# Nanobody changes at the surface of phosphoenolpyruvate–glycerone phosphotransferase

Target, phosphoenolpyruvate–glycerone phosphotransferase: MIGIILVSHSQKITDGTKEMIEEMTGKCDQVRIISAGGTGDGRIGTNAIMIMEAIEANKDCQNIFIFCDIGSAVLSSESAVDLIEDSELLSKVEIIDAPLVEGSFAVAVKSTVTQEKEEILSELSYL

Starting nanobody (numbered sequentially, not by an antibody scheme): DVQLQASGGGSVQAGGSLRLSCVASQNIFSSYAMGWYRQVPGSQRERVALISGDRTHYAGSVEGRFTISRDNAKNSIYLQMNNLKPEDSAVYYCRAAYGGSYWGQGTQVTVSS

Predicted structure:
Amino acid sequence: MIGIILVSHSQKITDGTKEMIEEMTGKCDQVRIISAGGTGDGRIGTNAIMIMEAIEANKDCQNIFIFCDIGSAVLSSESAVDLIEDSELLSKVEIIDAPLVEGSFAVAVKSTVTQEKEEILSELSYL
Amino acid sequence: DVQLQASGGGSVQAGGSLRLSCVASQNIFSSYAMGWYRQVPGSQRERVALISGDRTHYAGSVEGRFTISRDNAKNSIYLQMNNLKPEDSAVYYCRAAYGGSYWGQGTQVTVSS
């Protein structure tokens, strides 16, 4: 199972990106898309605790890839990673330097046909 | 650079209460996840409570007994510890996280039965 966490200042952006990816991949047991944008209360912003909780709830994934839309979402995601206590879980988590929509889509689609991290992430070279 | 100063530790009998305070050197509350960790000698540091915005997160062992709060005007977070147990005895550390982490010095909490 590959986990993809979407982080943006807007929950609507991450919900829409999740919906688009799942429409294209269908119901797939190889990839899980997690919408973690916004603050959890409908306001614009990010929340490192919410991102951390999303990571910990998906520790059954072999890899977790985090995509962010802008720099402050990256900082919140870095803070969330720093809050994780489980070192095995930490070894599975990466913040990906790629565009939120295009990058997460490419990685999600590739994850439906391979679970090999290097093969999955090679899709980002076409962006 | 953020400096954190923790205080309020001490000795108390089981069932008692303590309140920990952590003062930050600058205003960091809208951007940082803040929290409390504890460590018993020979063990790894354990996450106790976190606060970021309106969201809080507690370790299962302290939920319902401990309350994290903040006072933005005083650049401070607090940990109200009620119904203390001997297993709550540890050095307590405060933390601020935003793209990296800053740690305060520890404050000893000792709970006797």

All structures here were predicted, and every effect on binding was inferred from computed assessments of their interfaces rather than measured.

## CDR2 and the target surface around Ile49

The first candidate, S52T+R95M, scored far below the starting design. In the binder's CDR2, Ser52 had rested against target Ile49 and hydrogen-bonded through its backbone to Asn47; threonine still met both. In CDR3, Met95 lay against target Asp82 and Leu83 but could not make arginine's hydrogen bond to the Asp82 backbone. Other contacts came and went, and none clearly explained so large a drop. The starting design remained the running best.

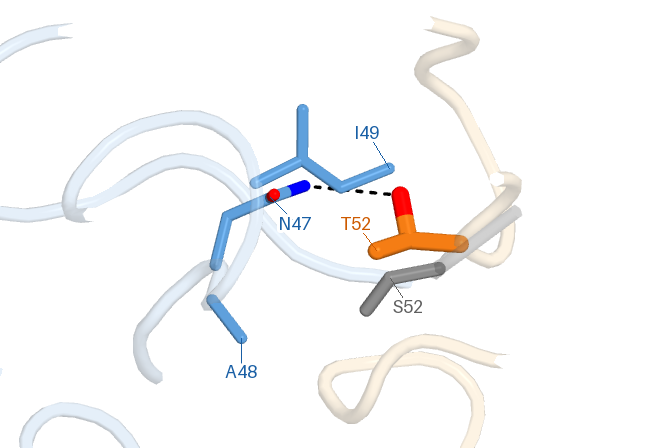
S52T beside target Asn47, Ala48 and Ile49, with the old side chain gray, the new one orange and the target's residues blue. These views use one predicted model apiece and draw its polar contacts as dashes; the discussion ignores those that don't recur across predictions.

L50Y+S101A was predicted to bind far more weakly than the running best. The binder's Leu50, in CDR2, had sat against a hydrophobic patch formed by target Ile49, Met52 and Leu83, while Ser101 in CDR3 only grazed Asp82. The candidate could not be placed reliably on the target. Tyrosine may have been too bulky for the patch, although this pair could not separate the two changes.

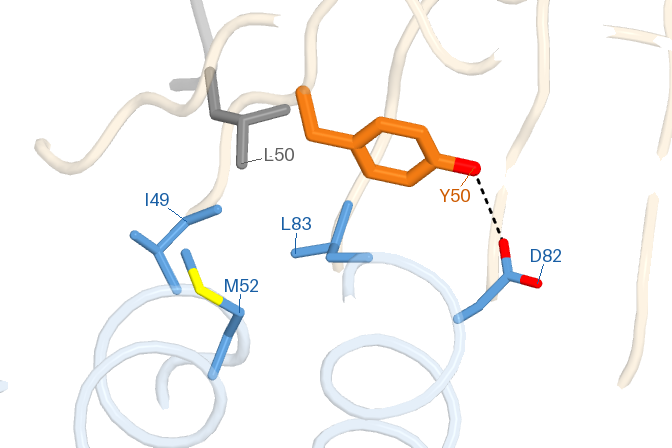
L50Y with target Ile49, Met52, Asp82 and Leu83.

For I51W+H57N, both in CDR2, the predicted effect was strongly negative. The binder's Ile51 had hardly reached target Ile49, but His57 had lain against Met52 and Glu53 and hydrogen-bonded to the latter. No dependable binding geometry emerged. The shorter asparagine might have failed to reach Glu53, or the large tryptophan might have distorted the loop.

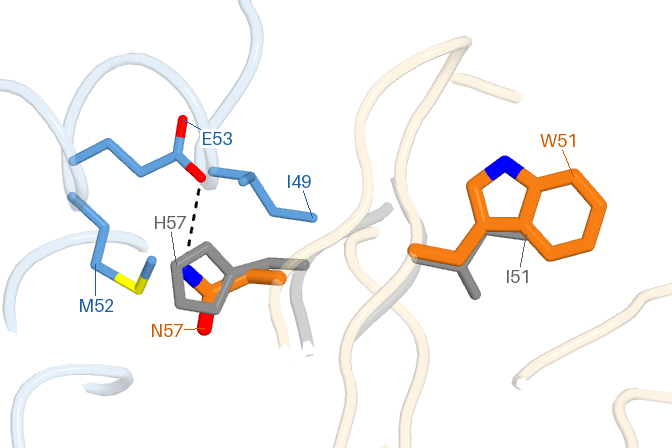
H57N and I51W near target Ile49, Met52 and Glu53.

D54E+G100K scored about level with the running best and was not adopted. The binder's Asp54, in CDR2, had formed a salt bridge with target Arg43 while sitting near the like charge of Asp41. Glutamate lost the bridge and only brushed Asp41. In CDR3, Lys100 found no lasting contact where glycine had skimmed target Asp82, but binder Arg95 gained a salt bridge and Ser101 a hydrogen bond to that aspartate. Gains and losses may have cancelled.

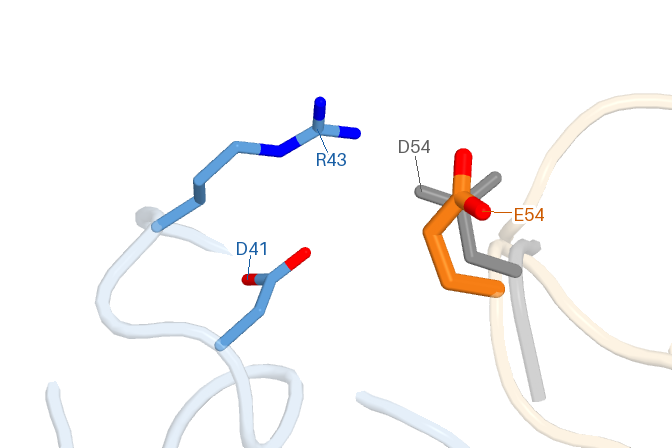
D54E with target Asp41 and Arg43.

H57F+G99R underperformed the running best in silico. Phenylalanine kept the binder's contact with target Met52 but, lacking histidine's ring nitrogens, could not hydrogen-bond to Glu53. In CDR3, Arg99 gave up glycine's backbone hydrogen bond to target Ser79 and leaned on Leu75, which binder Tyr98 no longer touched. Binder Ala97 picked up contacts with Ser79 and Leu83, apparently too little to compensate.

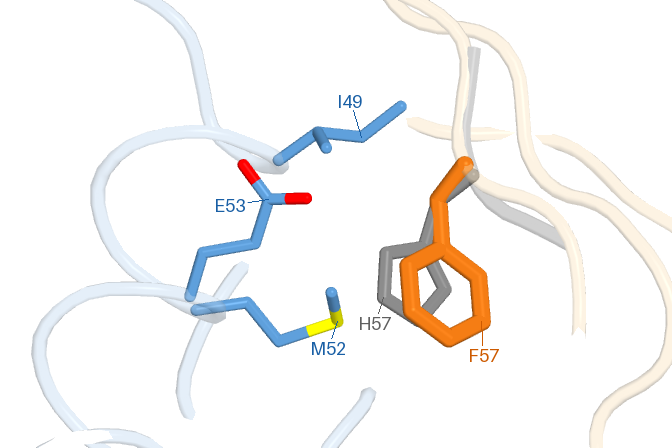
H57F alongside target Ile49, Met52 and Glu53.

L50Y+G100S was predicted to diminish binding sharply, and again the model settled on no trustworthy complex. The binder's Gly100 had been only marginally in touch with target Asp82, whereas Leu50 had covered Ile49, Met52 and Leu83. A similar result with a different partner change pointed toward the tyrosine.

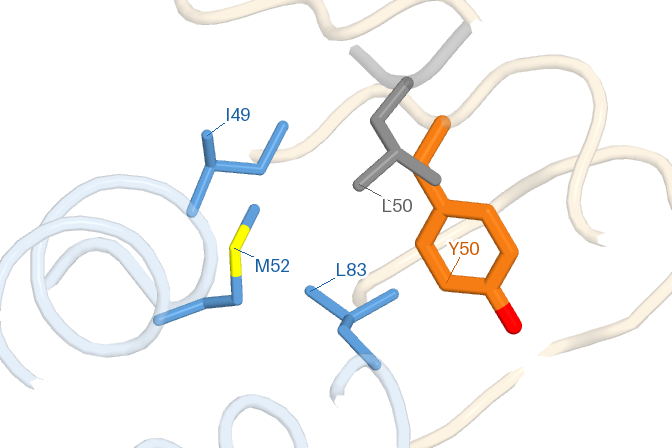
L50Y against target Ile49, Met52 and Leu83.

R55W+R95S scored far below the running best. The binder's Arg55, in CDR2, had stretched along target Asn47, Ile49 and Met50 and formed a salt bridge with Glu53. Tryptophan covered more surface, reaching Gly40, but offered Glu53 only a neutral hydrogen bond. Ser95 had no persistent contact in place of arginine's bond to the target's Asp82 backbone, and binder Ser52 lost its bond to Asn47. New contacts from binder Ala97 and Gly100 did not make up the difference, perhaps because two positive charges had been removed opposite an acidic surface.

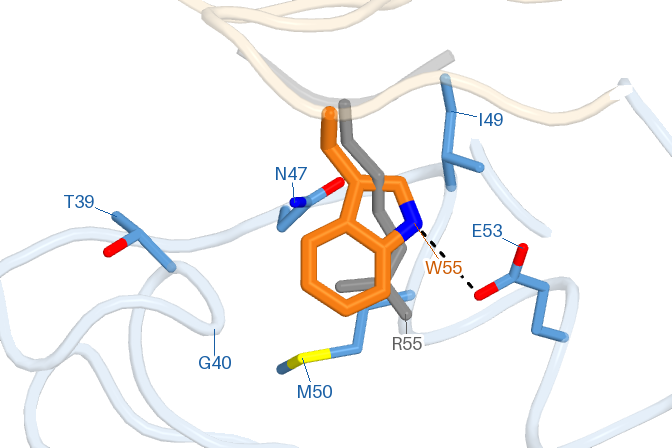
R55W among target Thr39, Gly40, Asn47, Ile49, Met50 and Glu53.

L50Y+S101R heavily underperformed in silico. An arginine at binder position 101 could in principle have paired with target Asp82, which serine had scarcely touched, but the predicted placement was too uncertain to tell. Tyr50 had now given this result with three different partners, suggesting that the patch at target Ile49, Met52 and Leu83 suited leucine better than a large ring with a hydroxyl.

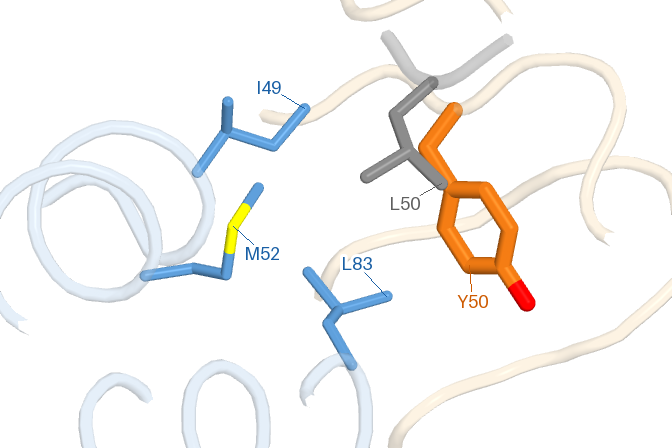
L50Y facing target Ile49, Met52 and Leu83.

## CDR3 and the target helix carrying Ser79

The predicted effect of T56R+G99L was negative. In the binder's CDR2, Arg56 remained as distant a neighbor of target Glu53 as threonine had been, forming no salt bridge. Leu99 lost glycine's backbone hydrogen bond to target Ser79 and only brushed Leu75, while binder Tyr98 lost its contact with that leucine. Arg99 had brought the same losses, so a side chain here probably disturbed a loop shape that glycine allowed.

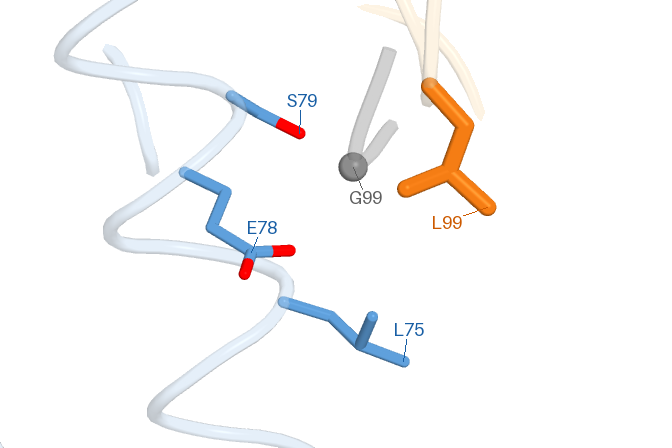
G99L near target Leu75, Glu78 and Ser79.

R95Y+A97L was predicted to boost binding and became the running best. The binder's Ala97 had been almost out of reach of target Ser79 and Leu83; leucine settled against both and against Asp82, plausibly filling space along the helix. Tyr95 exchanged arginine's hydrogen bond to the Asp82 backbone for contact with Leu83. Binder Tyr98 and Gly99 lost their respective holds on Leu75 and Ser79, while Tyr32 in CDR1 came to lie on Leu75, Ser76 and Ser79. Both changes were carried forward, with their separate contributions unresolved.

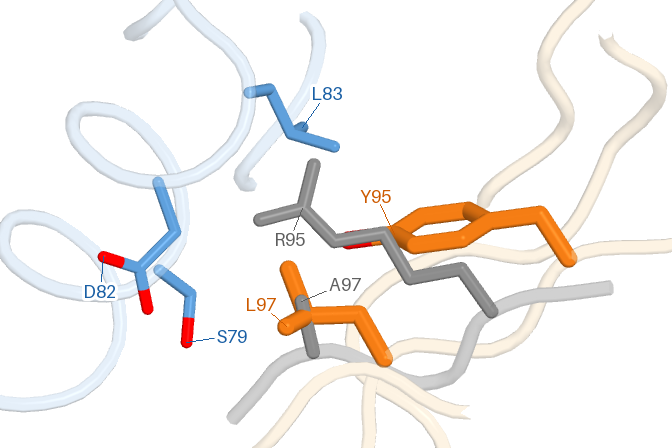
A97L and R95Y with target Ser79, Asp82 and Leu83.

## CDR2 and the target stretch from Asp41 to Glu53

R55L+H57E was predicted to bind much more weakly than the new running best. The binder's Leu55 still touched target Asn47 and Met50 but lost Ile49 and the salt bridge to Glu53. Glu57 kept only the Met52 contact, without histidine's hydrogen bond to Glu53. That target glutamate had thus lost both partners and acquired an acidic neighbor, a likely cost despite a new hydrogen bond from binder Ser52 to Asn47.

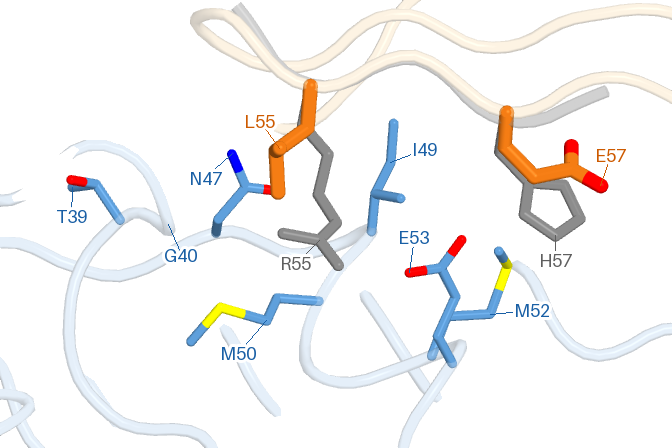
R55L and H57E with target Thr39, Gly40, Asn47, Ile49, Met50, Met52 and Glu53.

S52T+D54F scored far below the running best, and its position on the target was unresolved. The binder's Ser52 had engaged target Asn47 and Ile49, and Asp54 had sat between the charges of Asp41 and Arg43. Phenylalanine may have suited that polar setting poorly. However, both candidates containing Thr52 had fared badly, so branching close to the backbone was also suspect.

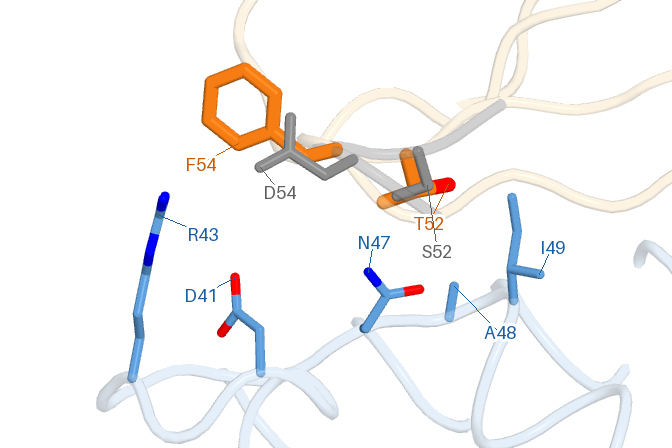
S52T and D54F near target Asp41, Arg43, Asn47, Ala48 and Ile49.

L50I+Y95I had a large negative predicted effect. The binder's Leu50 and Tyr95 had both touched target Leu83, with Leu50 also meeting Ile49 and Met52, and the candidate yielded no credible docked arrangement. Isoleucine matches leucine in size but branches earlier, so shape may have mattered at position 50. Losing the ring at position 95 could also have contributed.

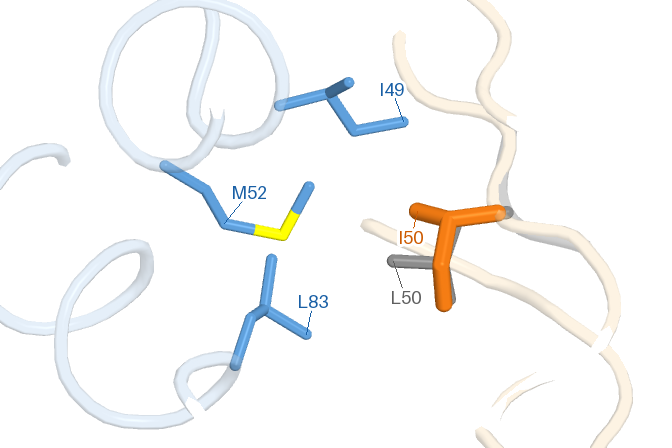
L50I laid onto the earlier design's pose, with target Ile49, Met52 and Leu83.

R55T+L97F was predicted to diminish binding. The binder's Thr55 hydrogen-bonded to target Asn47 and touched Ile49, but lost Met50 and the salt bridge to Glu53. Phe97 kept Ser79 and Asp82 and reached Glu78 at the expense of hydrophobic Leu83. Binder Ser31, Ala33 and Ser52 gained hydrogen bonds, yet the candidate still fell short, as had every other one without Arg55.

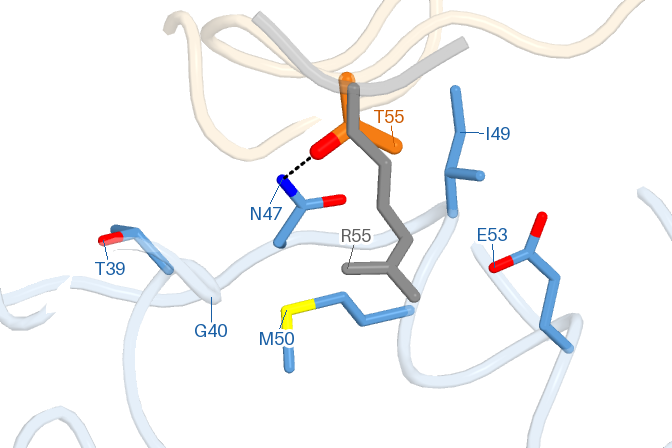
R55T with target Thr39, Gly40, Asn47, Ile49, Met50 and Glu53.

## CDR1, its neighboring loops and the two target helices

Y32L+L97I scored below the running best. In the binder's CDR1, Leu32 retained target Leu75 and Ser79 but no longer reached Ser76. In CDR3, Ile97 retained Ser79 and Leu83 but lost Asp82. Each replacement covered less of the helix, which may have accounted for the decline.

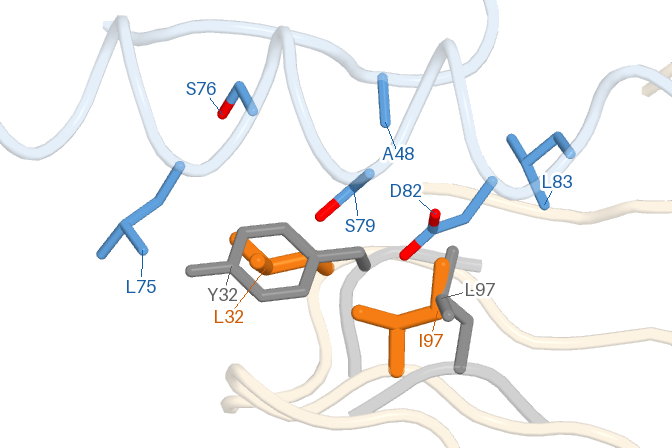
Y32L and L97I with target Ala48, Leu75, Ser76, Ser79, Asp82 and Leu83.

Y32N+L50F underperformed by a wide margin in silico, with no reliable complex to inspect. It replaced the binder's broad Tyr32 ring, which had lain over target Leu75, Ser76 and Ser79, with a small polar group. It also put a ring where Leu50 had met target Ile49, Met52 and Leu83. Either could have hurt, although the result matched every earlier replacement of Leu50.

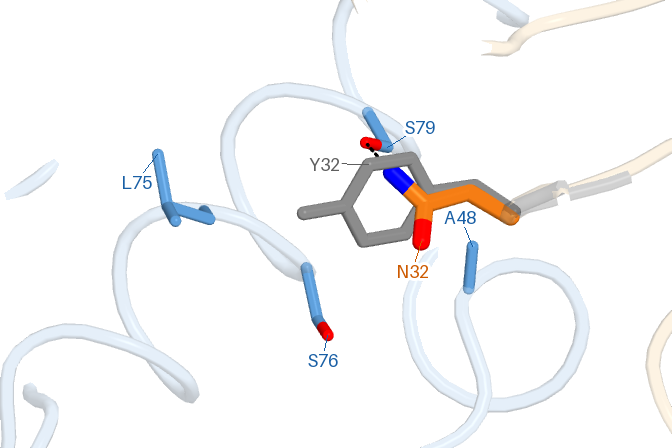
Y32N beside target Ala48, Leu75, Ser76 and Ser79.

Y32G+G99K was predicted to bind far more weakly. Glycine at binder position 32 lost all of tyrosine's contacts with target Leu75, Ser76 and Ser79. Lys99 made no sustained contact where glycine had just skirted Asp82. With Tyr98 already away from Leu75 in the running best, this probably left that end of the helix poorly covered.

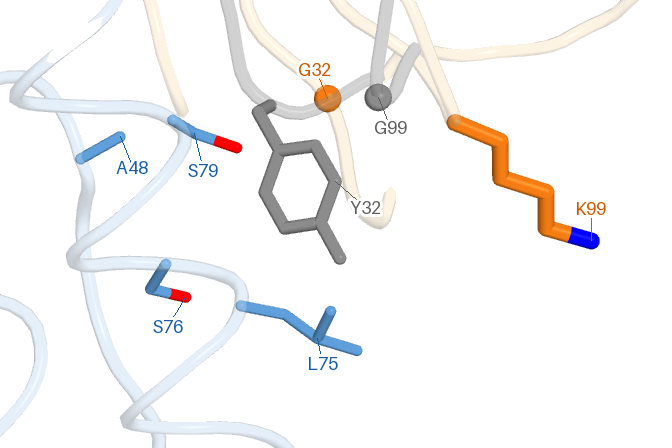
Y32G and G99K with target Ala48, Leu75, Ser76 and Ser79.

S52Q+Y95R outperformed the running best in silico and replaced it. The binder's Gln52 kept serine's backbone hydrogen bond to target Asn47 and its contact with Ile49, while the longer side chain also lay against Asn47 and hydrogen-bonded to the Ala48 backbone. The restored Arg95 only grazed Asp82 and Leu83. Binder Tyr32 left the helix, Tyr98 returned to Leu75, and Gly99 regained its bond to Ser79. Glutamine's extra reach was a plausible source of the gain, but the CDR3 rearrangement could have shared in it.

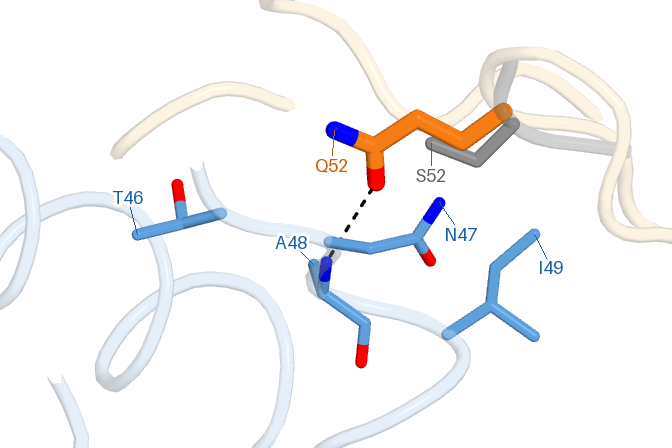
S52Q with target Thr46, Asn47, Ala48 and Ile49.

## The complete interface

That candidate was the overall best. With position 95 back to arginine, it differed from the start only by S52Q+A97L, and it was predicted to bind far more tightly, with a confidently modelled interface.

Final nanobody: DVQLQASGGGSVQAGGSLRLSCVASQNIFSSYAMGWYRQVPGSQRERVALIQGDRTHYAGSVEGRFTISRDNAKNSIYLQMNNLKPEDSAVYYCRALYGGSYWGQGTQVTVSS

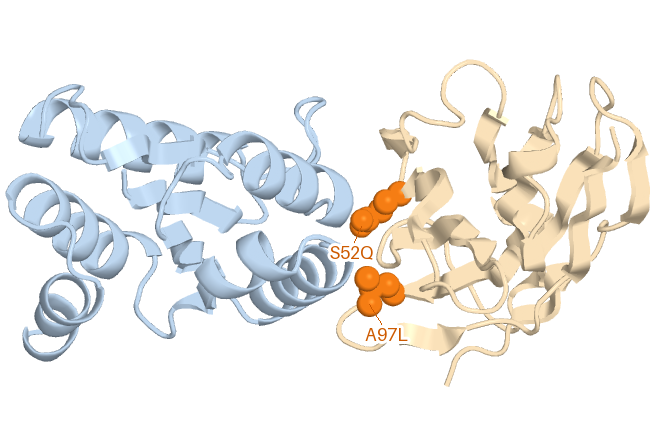
The whole final complex, with the target pale blue, the binder pale orange and the side chains that differ from the start as orange spheres.

Because changes always came in pairs, the preferences at single positions remained inferences. In the binder's CDR2, the predictions favored leucine at 50 against target Ile49 and Leu83, and glutamine at 52, long enough to hydrogen-bond to the Ala48 backbone. They also favored a positive arginine at 55 and a hydrogen-bonding histidine at 57, both engaging target Glu53. Framework Arg47 was never varied, but it formed a salt bridge with target Glu56, touched Met52 and made hydrogen bonds to Leu83 and Glu85.

In the binder's CDR3, the predictions favored leucine at 97 to span target Ser79, Asp82 and Leu83, and glycine at 99, whose backbone bonded to Ser79. Both improved designs covered target Leu75 with a tyrosine, either binder Tyr32 or Tyr98. Position 95 accommodated arginine or tyrosine, and a pair of changes at 54 and 100 made little difference.

The predictions argued against aromatic rings or isoleucine at binder position 50, threonine at 52, smaller residues at 32, large side chains at 99, and any change that deprived target Glu53 of its partners. Additional contacts alone were not enough: the favored designs extended their coverage while keeping the hydrophobic contact at Ile49 and the charge pairing at Glu53.